Designing a minibinder against a Bacillales DUF6843 protein

The target is a DUF6843 domain-containing protein from Bacillales, possibly just one domain of it. The site in question is a surface of strands and loops with a few helical residues alongside. Every structure and binding effect described here is computed, and none has been measured.

Target sequence: MVGIVWWISKPNTETTIVYHLLEGFKGCINVNFNQPNEKELEIVNDTLLFVVSEHGDILTSSPYTFITDLGWHKEKAYYVDKDGKPINEINITEFPIGGYTSNGNLLSERMTRTFDPNQEQCY

Starting binder, 81 residues: PRRRRRKLTVEDLDDRRNPDDGTIGPAPEIEIDISPDLSEDEIERIARAAAREARAQYGPPGVDEESFRRFAYHAIRAALQ

In silico complex, binder last:
Amino acid sequence: MVGIVWWISKPNTETTIVYHLLEGFKGCINVNFNQPNEKELEIVNDTLLFVVSEHGDILTSSPYTFITDLGWHKEKAYYVDKDGKPINEINITEFPIGGYTSNGNLLSERMTRTFDPNQEQCY
Amino acid sequence: PRRRRRKLTVEDLDDRRNPDDGTIGPAPEIEIDISPDLSEDEIERIARAAAREARAQYGPPGVDEESFRRFAYHAIRAALQ
Repeated sequence: MVGIVWWISKPNTETTIVYHLLEGFKGCINVNFNQPNEKELEIVNDTLLFVVSEHGDILTSSPYTFITDLGWHKEKAYYVDKDGKPINEINITEFPIGGYTSNGNLLSERMTRTFDPNQEQCY
Repeated sequence: PRRRRRKLTVEDLDDRRNPDDGTIGPAPEIEIDISPDLSEDEIERIARAAAREARAQYGPPGVDEESFRRFAYHAIRAALQ
């Protein structure tokens, strides 16, 4: 019966990870976890917002378990203007999602996402 | 001189997407033991073994084994540089 309870109680998270990319950005996104003196991730109105630098980097003091603890979640991506205002939504399903790697050092915890129209997977 | 193996943890996030509603779910972490002197053929074999392990953990419908193998291969190479 454990499997049936798991099936019925499967989490239906409302959390959405949203990426804001500067207009014209194409390439790899890297979220670097456990970085000292960086901001913690936070969820505001069921949204975890990643504001991506022009070089594709995001630094946070939060650990990767912040992401895995979300459980099931959604993703969305938008191009934004220089003031951060959304211009248009990116069809994120047309790109590989990406992956996570760690070499055992907490500072090496890294999640990648691919926003390259040539569909080159980031690593 | 002692040579230490390193552990590399890999998740391919493409394996986490529910095709019905686009939600992304938890994925197993696959631990890979690597050493600094792996040949290209050894990296390929290790990546293939990791992909089979990932597919075994998620069952028949979920895992694109080739996608996982490619990600693991490149993650290992990056870790060795």

1. The first round applies D14N/R70G to a loop and the second helix of the binder. The starting design cannot be placed reliably on the target, so neither old residue has known partners. The variant ranks higher and becomes the working design. Asn14 rests against target Pro96 and hydrogen-bonds to Gln121 and the backbone of Ile97 and Gly98, while Gly70 grazes Tyr123. An amide can donate hydrogen bonds where aspartate cannot, which may help, though either substitution could be responsible.

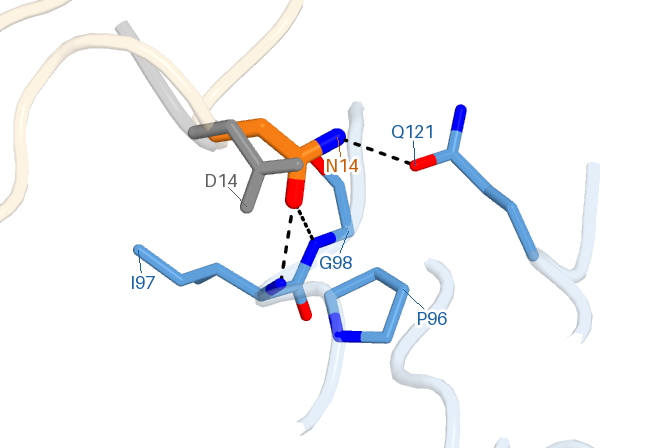
D14N near target Pro96, Ile97, Gly98 and Gln121, with the old side chain gray, the new one orange and target residues blue. Here and below, any dashes link polar atoms that lie close in one sampled model; the text goes by what most predictions agree on, which may be fewer bonds.

2. Next comes L8F/P60L. Leu8, in the binder's first strand, lies against target Asn103, and Pro60 is a loop residue with no lasting contact. The result is a large predicted loss, with no dependable binding mode left. The ring may fit poorly, or the loop may need proline's rigidity.

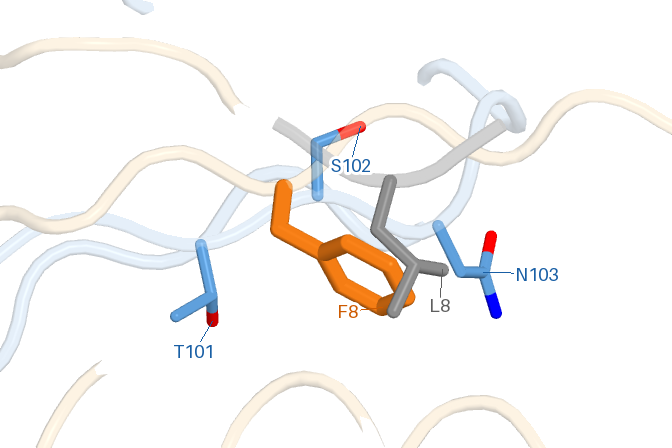
L8F overlaid on the earlier pose, beside target Thr101, Ser102 and Asn103.

3. K7P/A27P introduces two prolines. Binder Lys7 makes a main-chain hydrogen bond with target Gly104, whereas Ala27, in a loop, has no regular partner. Predicted affinity falls sharply, and the binder's position becomes uncertain. Proline often disrupts strands, so position 7 is a plausible but unproven cause.

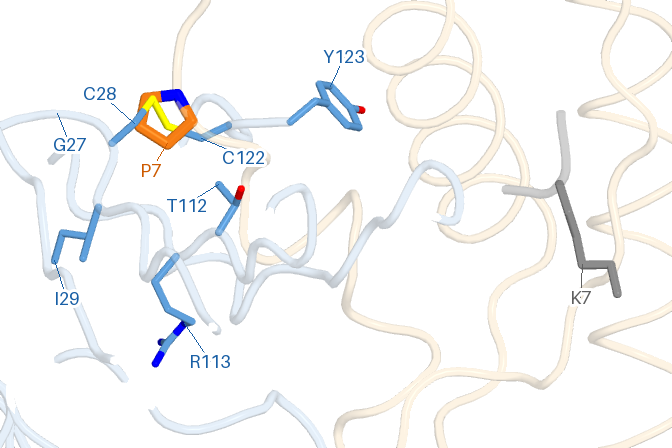
K7P overlaid on the earlier pose, with target Gly27, Cys28, Ile29, Thr112, Arg113, Cys122 and Tyr123.

4. L8P/I24V changes the leucine against target Asn103 and a loop isoleucine that pairs backbones with target His73 while contacting His73, Glu75 and Ile97. This design ranks far lower and has no trustworthy placement. A distorted strand or a shorter hydrophobic anchor could each explain that.

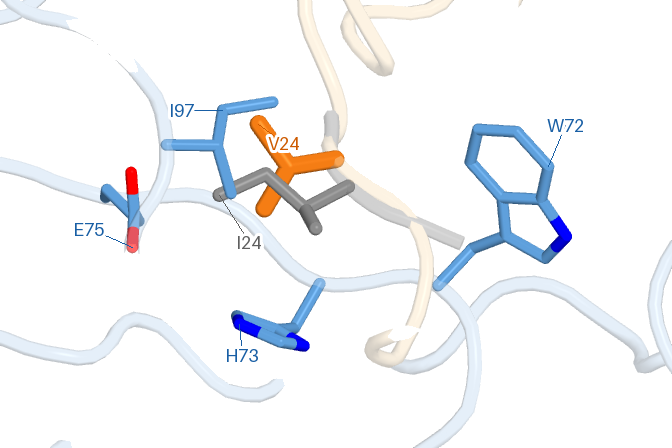
I24V with target Trp72, His73, Glu75 and Ile97.

5. In L8S/G25L, the leucine on target Asn103 changes together with a loop glycine that skims Trp72. The variant is predicted to bind much more weakly, without a settled orientation. Aromatic, cyclic and small polar replacements all accompany losses at position 8, hinting that leucine suits it, but each comes with a second substitution.

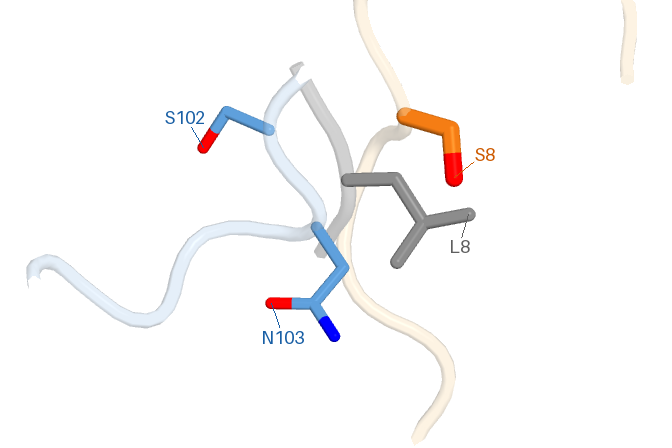
L8S next to target Ser102 and Asn103.

6. The next pair is L13A/A78R. Loop residue Leu13 covers target Ile97, Gly98 and Gly99 and bonds to the Gly98 backbone; Ala78, in the second helix, has no consistent contact. Predicted affinity rises substantially, and both substitutions enter the working design. Ala13 keeps the Ile97 contact and the backbone bond. Arg78 hydrogen-bonds to target Thr101 and the Tyr123 backbone and leans on Arg110 despite their like charges, while binder Arg17 loses a bond to the Thr93 backbone. Arginine's reach, less bulk at position 13, or both may account for the gain.

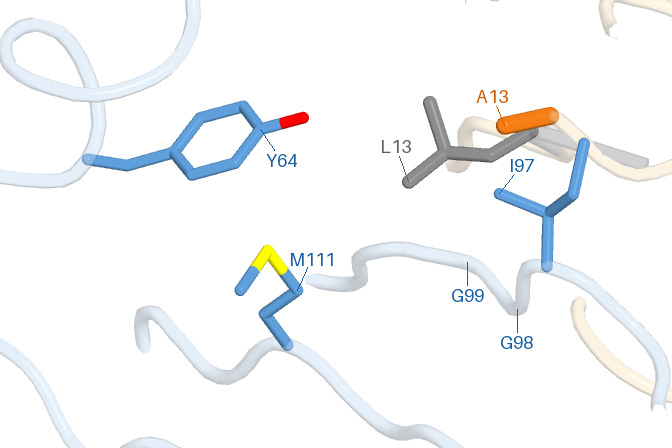
L13A among target Tyr64, Ile97, Gly98, Gly99 and Met111.

7. D12N replaces a strand aspartate that only brushes target Gly98 and Gly99. It is expected to reduce affinity greatly. Asn12 makes the same faint contacts, so they offer no explanation; perhaps the charge supports the binder's own fold.

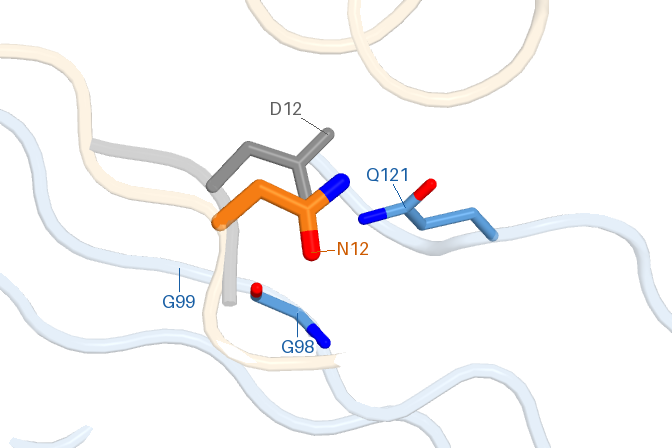
D12N near target Gly98, Gly99 and Gln121.

8. G25R/P26Y alters the binder loop at target Trp72, which Gly25 grazes and Pro26 sits against. The pair ranks much lower, and the complex is no longer well defined. Glycine and proline have unusual backbone preferences, so large replacements may reshape this loop, as Leu25 might in round 5.

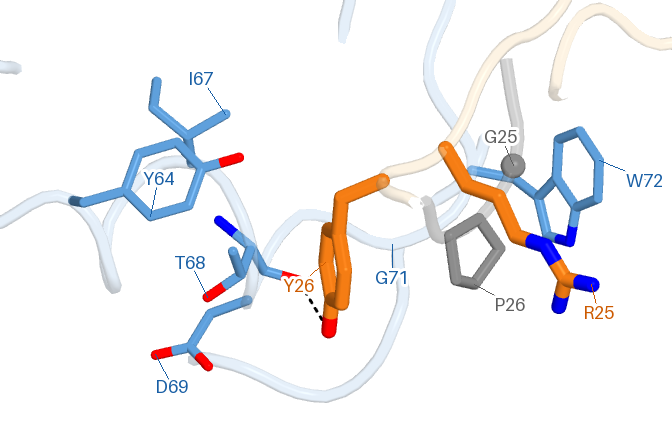
G25R/P26Y with target Tyr64, Ile67, Thr68, Asp69, Gly71 and Trp72.

9. R6M/K7R sits early in the first strand. In the current working design, Arg6 lightly touches target Asn103, and Lys7 skims Ser102, Asn103 and Gly104. A large predicted loss follows, with no reliable placement. Such faint contacts do not explain it.

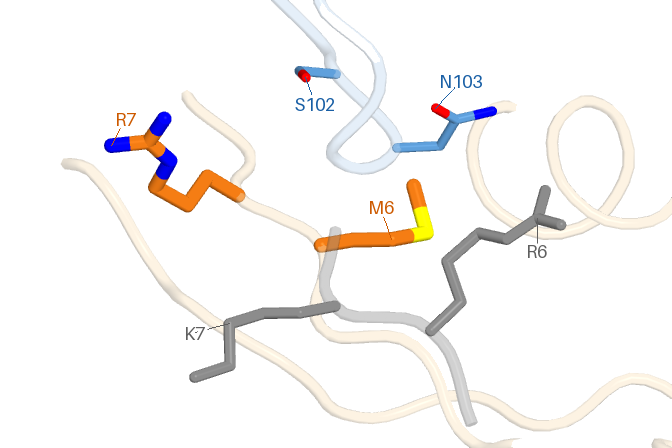
R6M/K7R overlaid on the earlier pose, beside target Ser102 and Asn103.

10. V10D/I24E puts acids in place of strand residue Val10, which brushes target Tyr100, and Ile24, which nestles against His73, Glu75 and Ile97. Binding is predicted to be far weaker, and the binder finds no clear position. Glu24 would bring a negative charge toward Glu75 and sacrifice hydrophobic contact, while aspartate is a poor strand former. Either could matter.

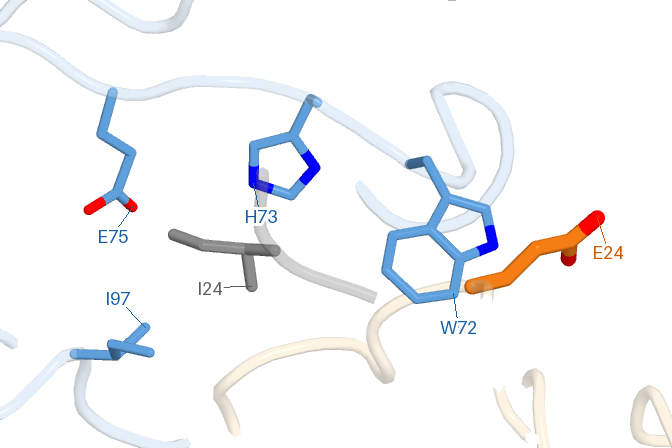
I24E overlaid on the earlier pose, with target Trp72, His73, Glu75 and Ile97.

11. R17N/G70V changes a loop arginine that lies on target Thr93 and Ile97, near the like-charged Arg113, and the helix glycine by Tyr123. Predicted affinity drops steeply. Asn17 has no persistent contact, while Val70 presses on Tyr123. Binder Gly22 gains a backbone bond with Glu75, but binder Thr23 leaves Lys74 and Phe71 leaves Gln121. Asparagine may be too short, or valine may nudge the helix aside.

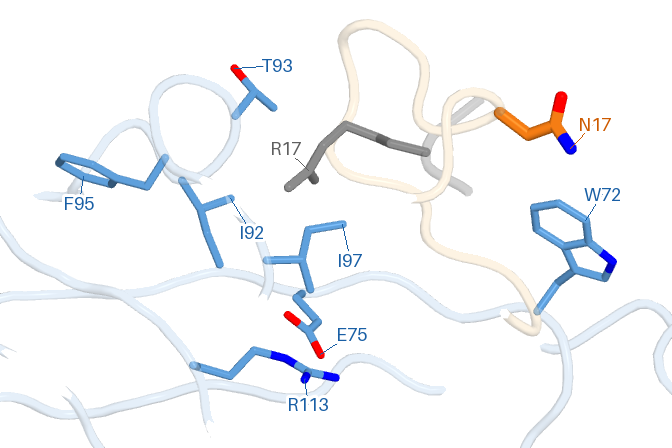
R17N with target Trp72, Glu75, Ile92, Thr93, Phe95, Ile97 and Arg113.

12. H74N swaps a histidine in the second helix that rests on target Tyr123. The variant ranks far below the working design. Asn74 still reaches the tyrosine, so the contacts alone do not show why. A ring may cover it better, and asparagine is less favorable in helices.

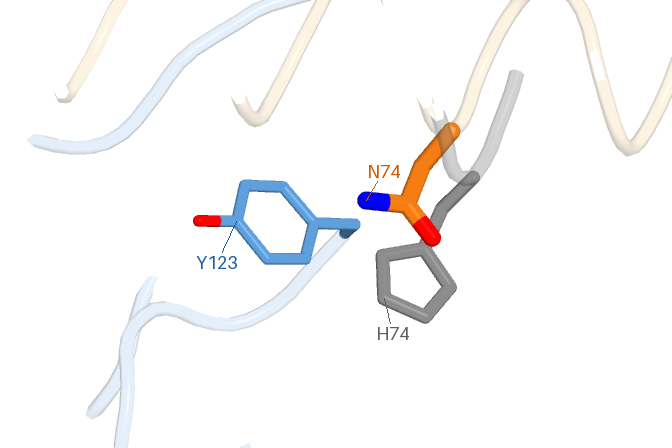
H74N beside target Tyr123.

13. P1N changes the binder's first residue, which has no stable contact with the target. Predicted affinity is essentially unchanged, and the working design keeps proline. Asn1 finds no partner either, consistent with a terminus outside the interface.

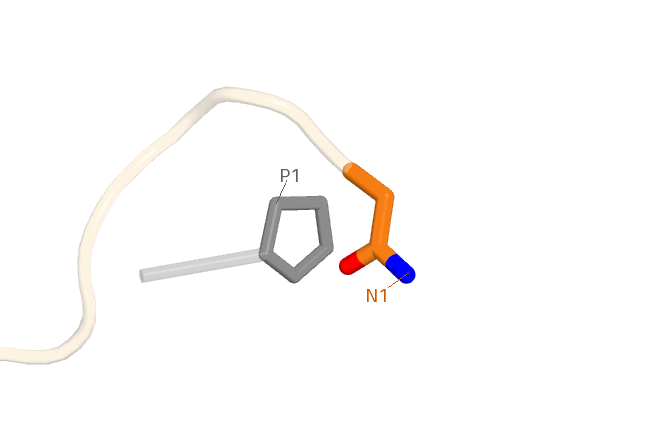
P1N, with no target residue close enough to draw.

14. A13E replaces the loop alanine that contacts target Ile97 and bonds to the Gly98 backbone. The predicted loss is large. Yet Glu13 retains both interactions and adds a hydrogen bond to Tyr64 and a salt bridge with Arg113. Crowding or the cost of stripping water from the carboxylate may outweigh these. A preference for small residues here would also fit round 6.

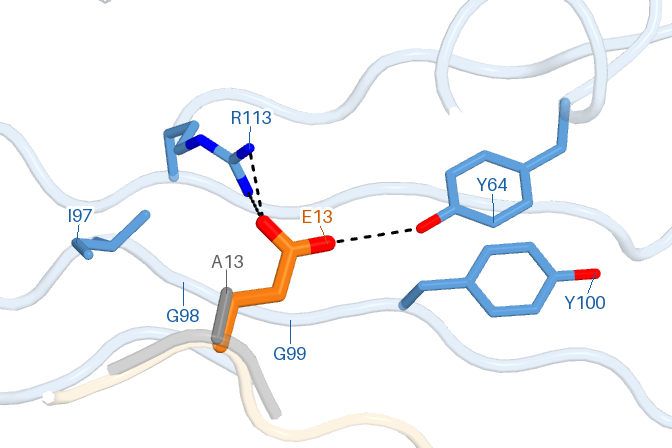
A13E among target Tyr64, Ile97, Gly98, Gly99, Tyr100 and Arg113.

15. Now consider E11P/T23V. Strand residue Glu11 hydrogen-bonds to target Tyr64, contacts both Tyr64 and Tyr100, and pairs with the Tyr100 backbone. Loop residue Thr23 lies against His73 and Lys74. Together the substitutions are expected to reduce affinity severely, leaving the docking uncertain. Proline has no backbone NH and may break the strand pairing, although Val23 could contribute.

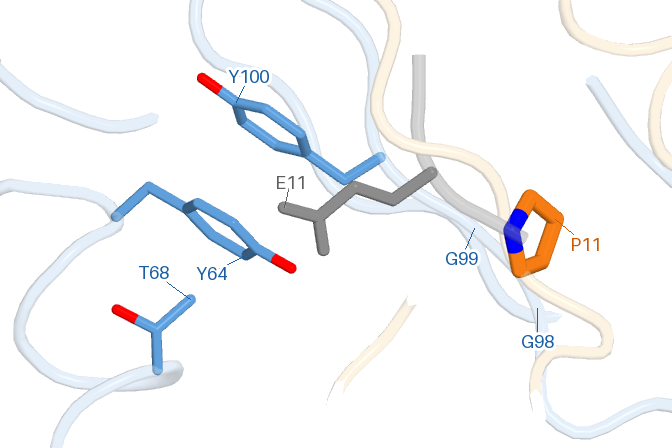
E11P overlaid on the earlier pose, with target Tyr64, Thr68, Gly98, Gly99 and Tyr100.

16. E11A shortens that same glutamate, which touches target Tyr64 and Tyr100. This variant is predicted to bind more tightly and becomes the working design. Ala11 gives up Tyr64 but keeps the contact and backbone bond with Tyr100, while binder Asn14 loses its contact with Pro96. Read with round 15, this suggests that the backbone pairing matters and the carboxylate costs more than it returns.

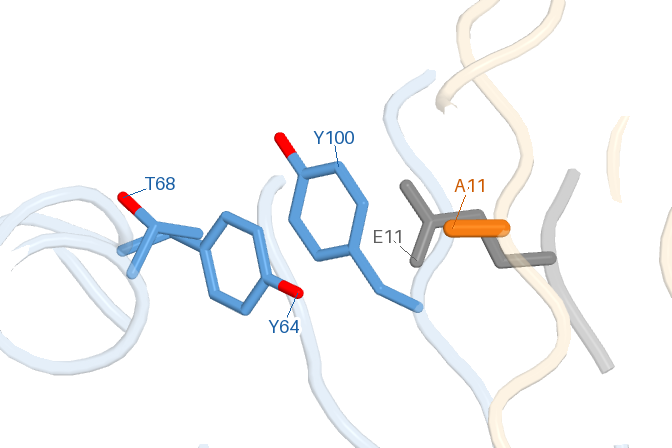
E11A near target Tyr64, Thr68 and Tyr100.

The best design overall carries E11A/L13A/D14N/R70G/A78R. It ranks far higher than the start, and its interface is predicted with confidence.

Final sequence: PRRRRRKLTVADANDRRNPDDGTIGPAPEIEIDISPDLSEDEIERIARAAAREARAQYGPPGVDEESFRGFAYHAIRRALQ

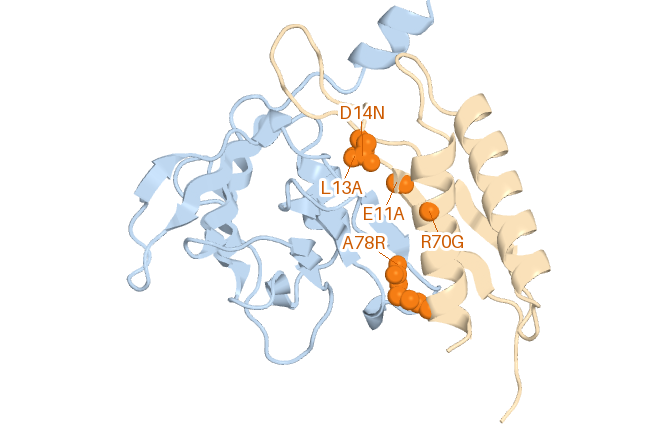
The final complex, with the target pale blue, the binder pale orange and side chains that differ from the start as orange spheres.

So what does this target want? The predictions favor backbone pairing, with binder Thr9, Ala11 and Ala13 bonding to target Ser102, Tyr100 and Gly98. Alanine is preferred to glutamate at positions 11 and 13, even where the acid makes extra polar contacts. Nearby, the favored design has leucine at 8 against Asn103, aspartate at 12, and an amide at 14 reaching Gln121 and the Ile97–Gly98 backbone.

In the binder's loop, the predictions favor keeping a long Arg17 over target Thr93 and Ile97, a hydrophobic Ile24 at His73, Glu75 and Ile97, and Gly25 and Pro26 by Trp72, though these are tested only in pairs. The second helix supplies a small Gly70, an aromatic Phe71 across target Gly98, Gly99, Thr112, Gln121 and Tyr123, the His74 ring on Tyr123, and Arg78 bonding to Thr101.

The clearest things to avoid, by these predictions, are asparagine at binder positions 12 and 74 and glutamate at 13. Paired substitutions also caution against proline in the first strand, acids at 10 and 24, and bulk at 25 and 26.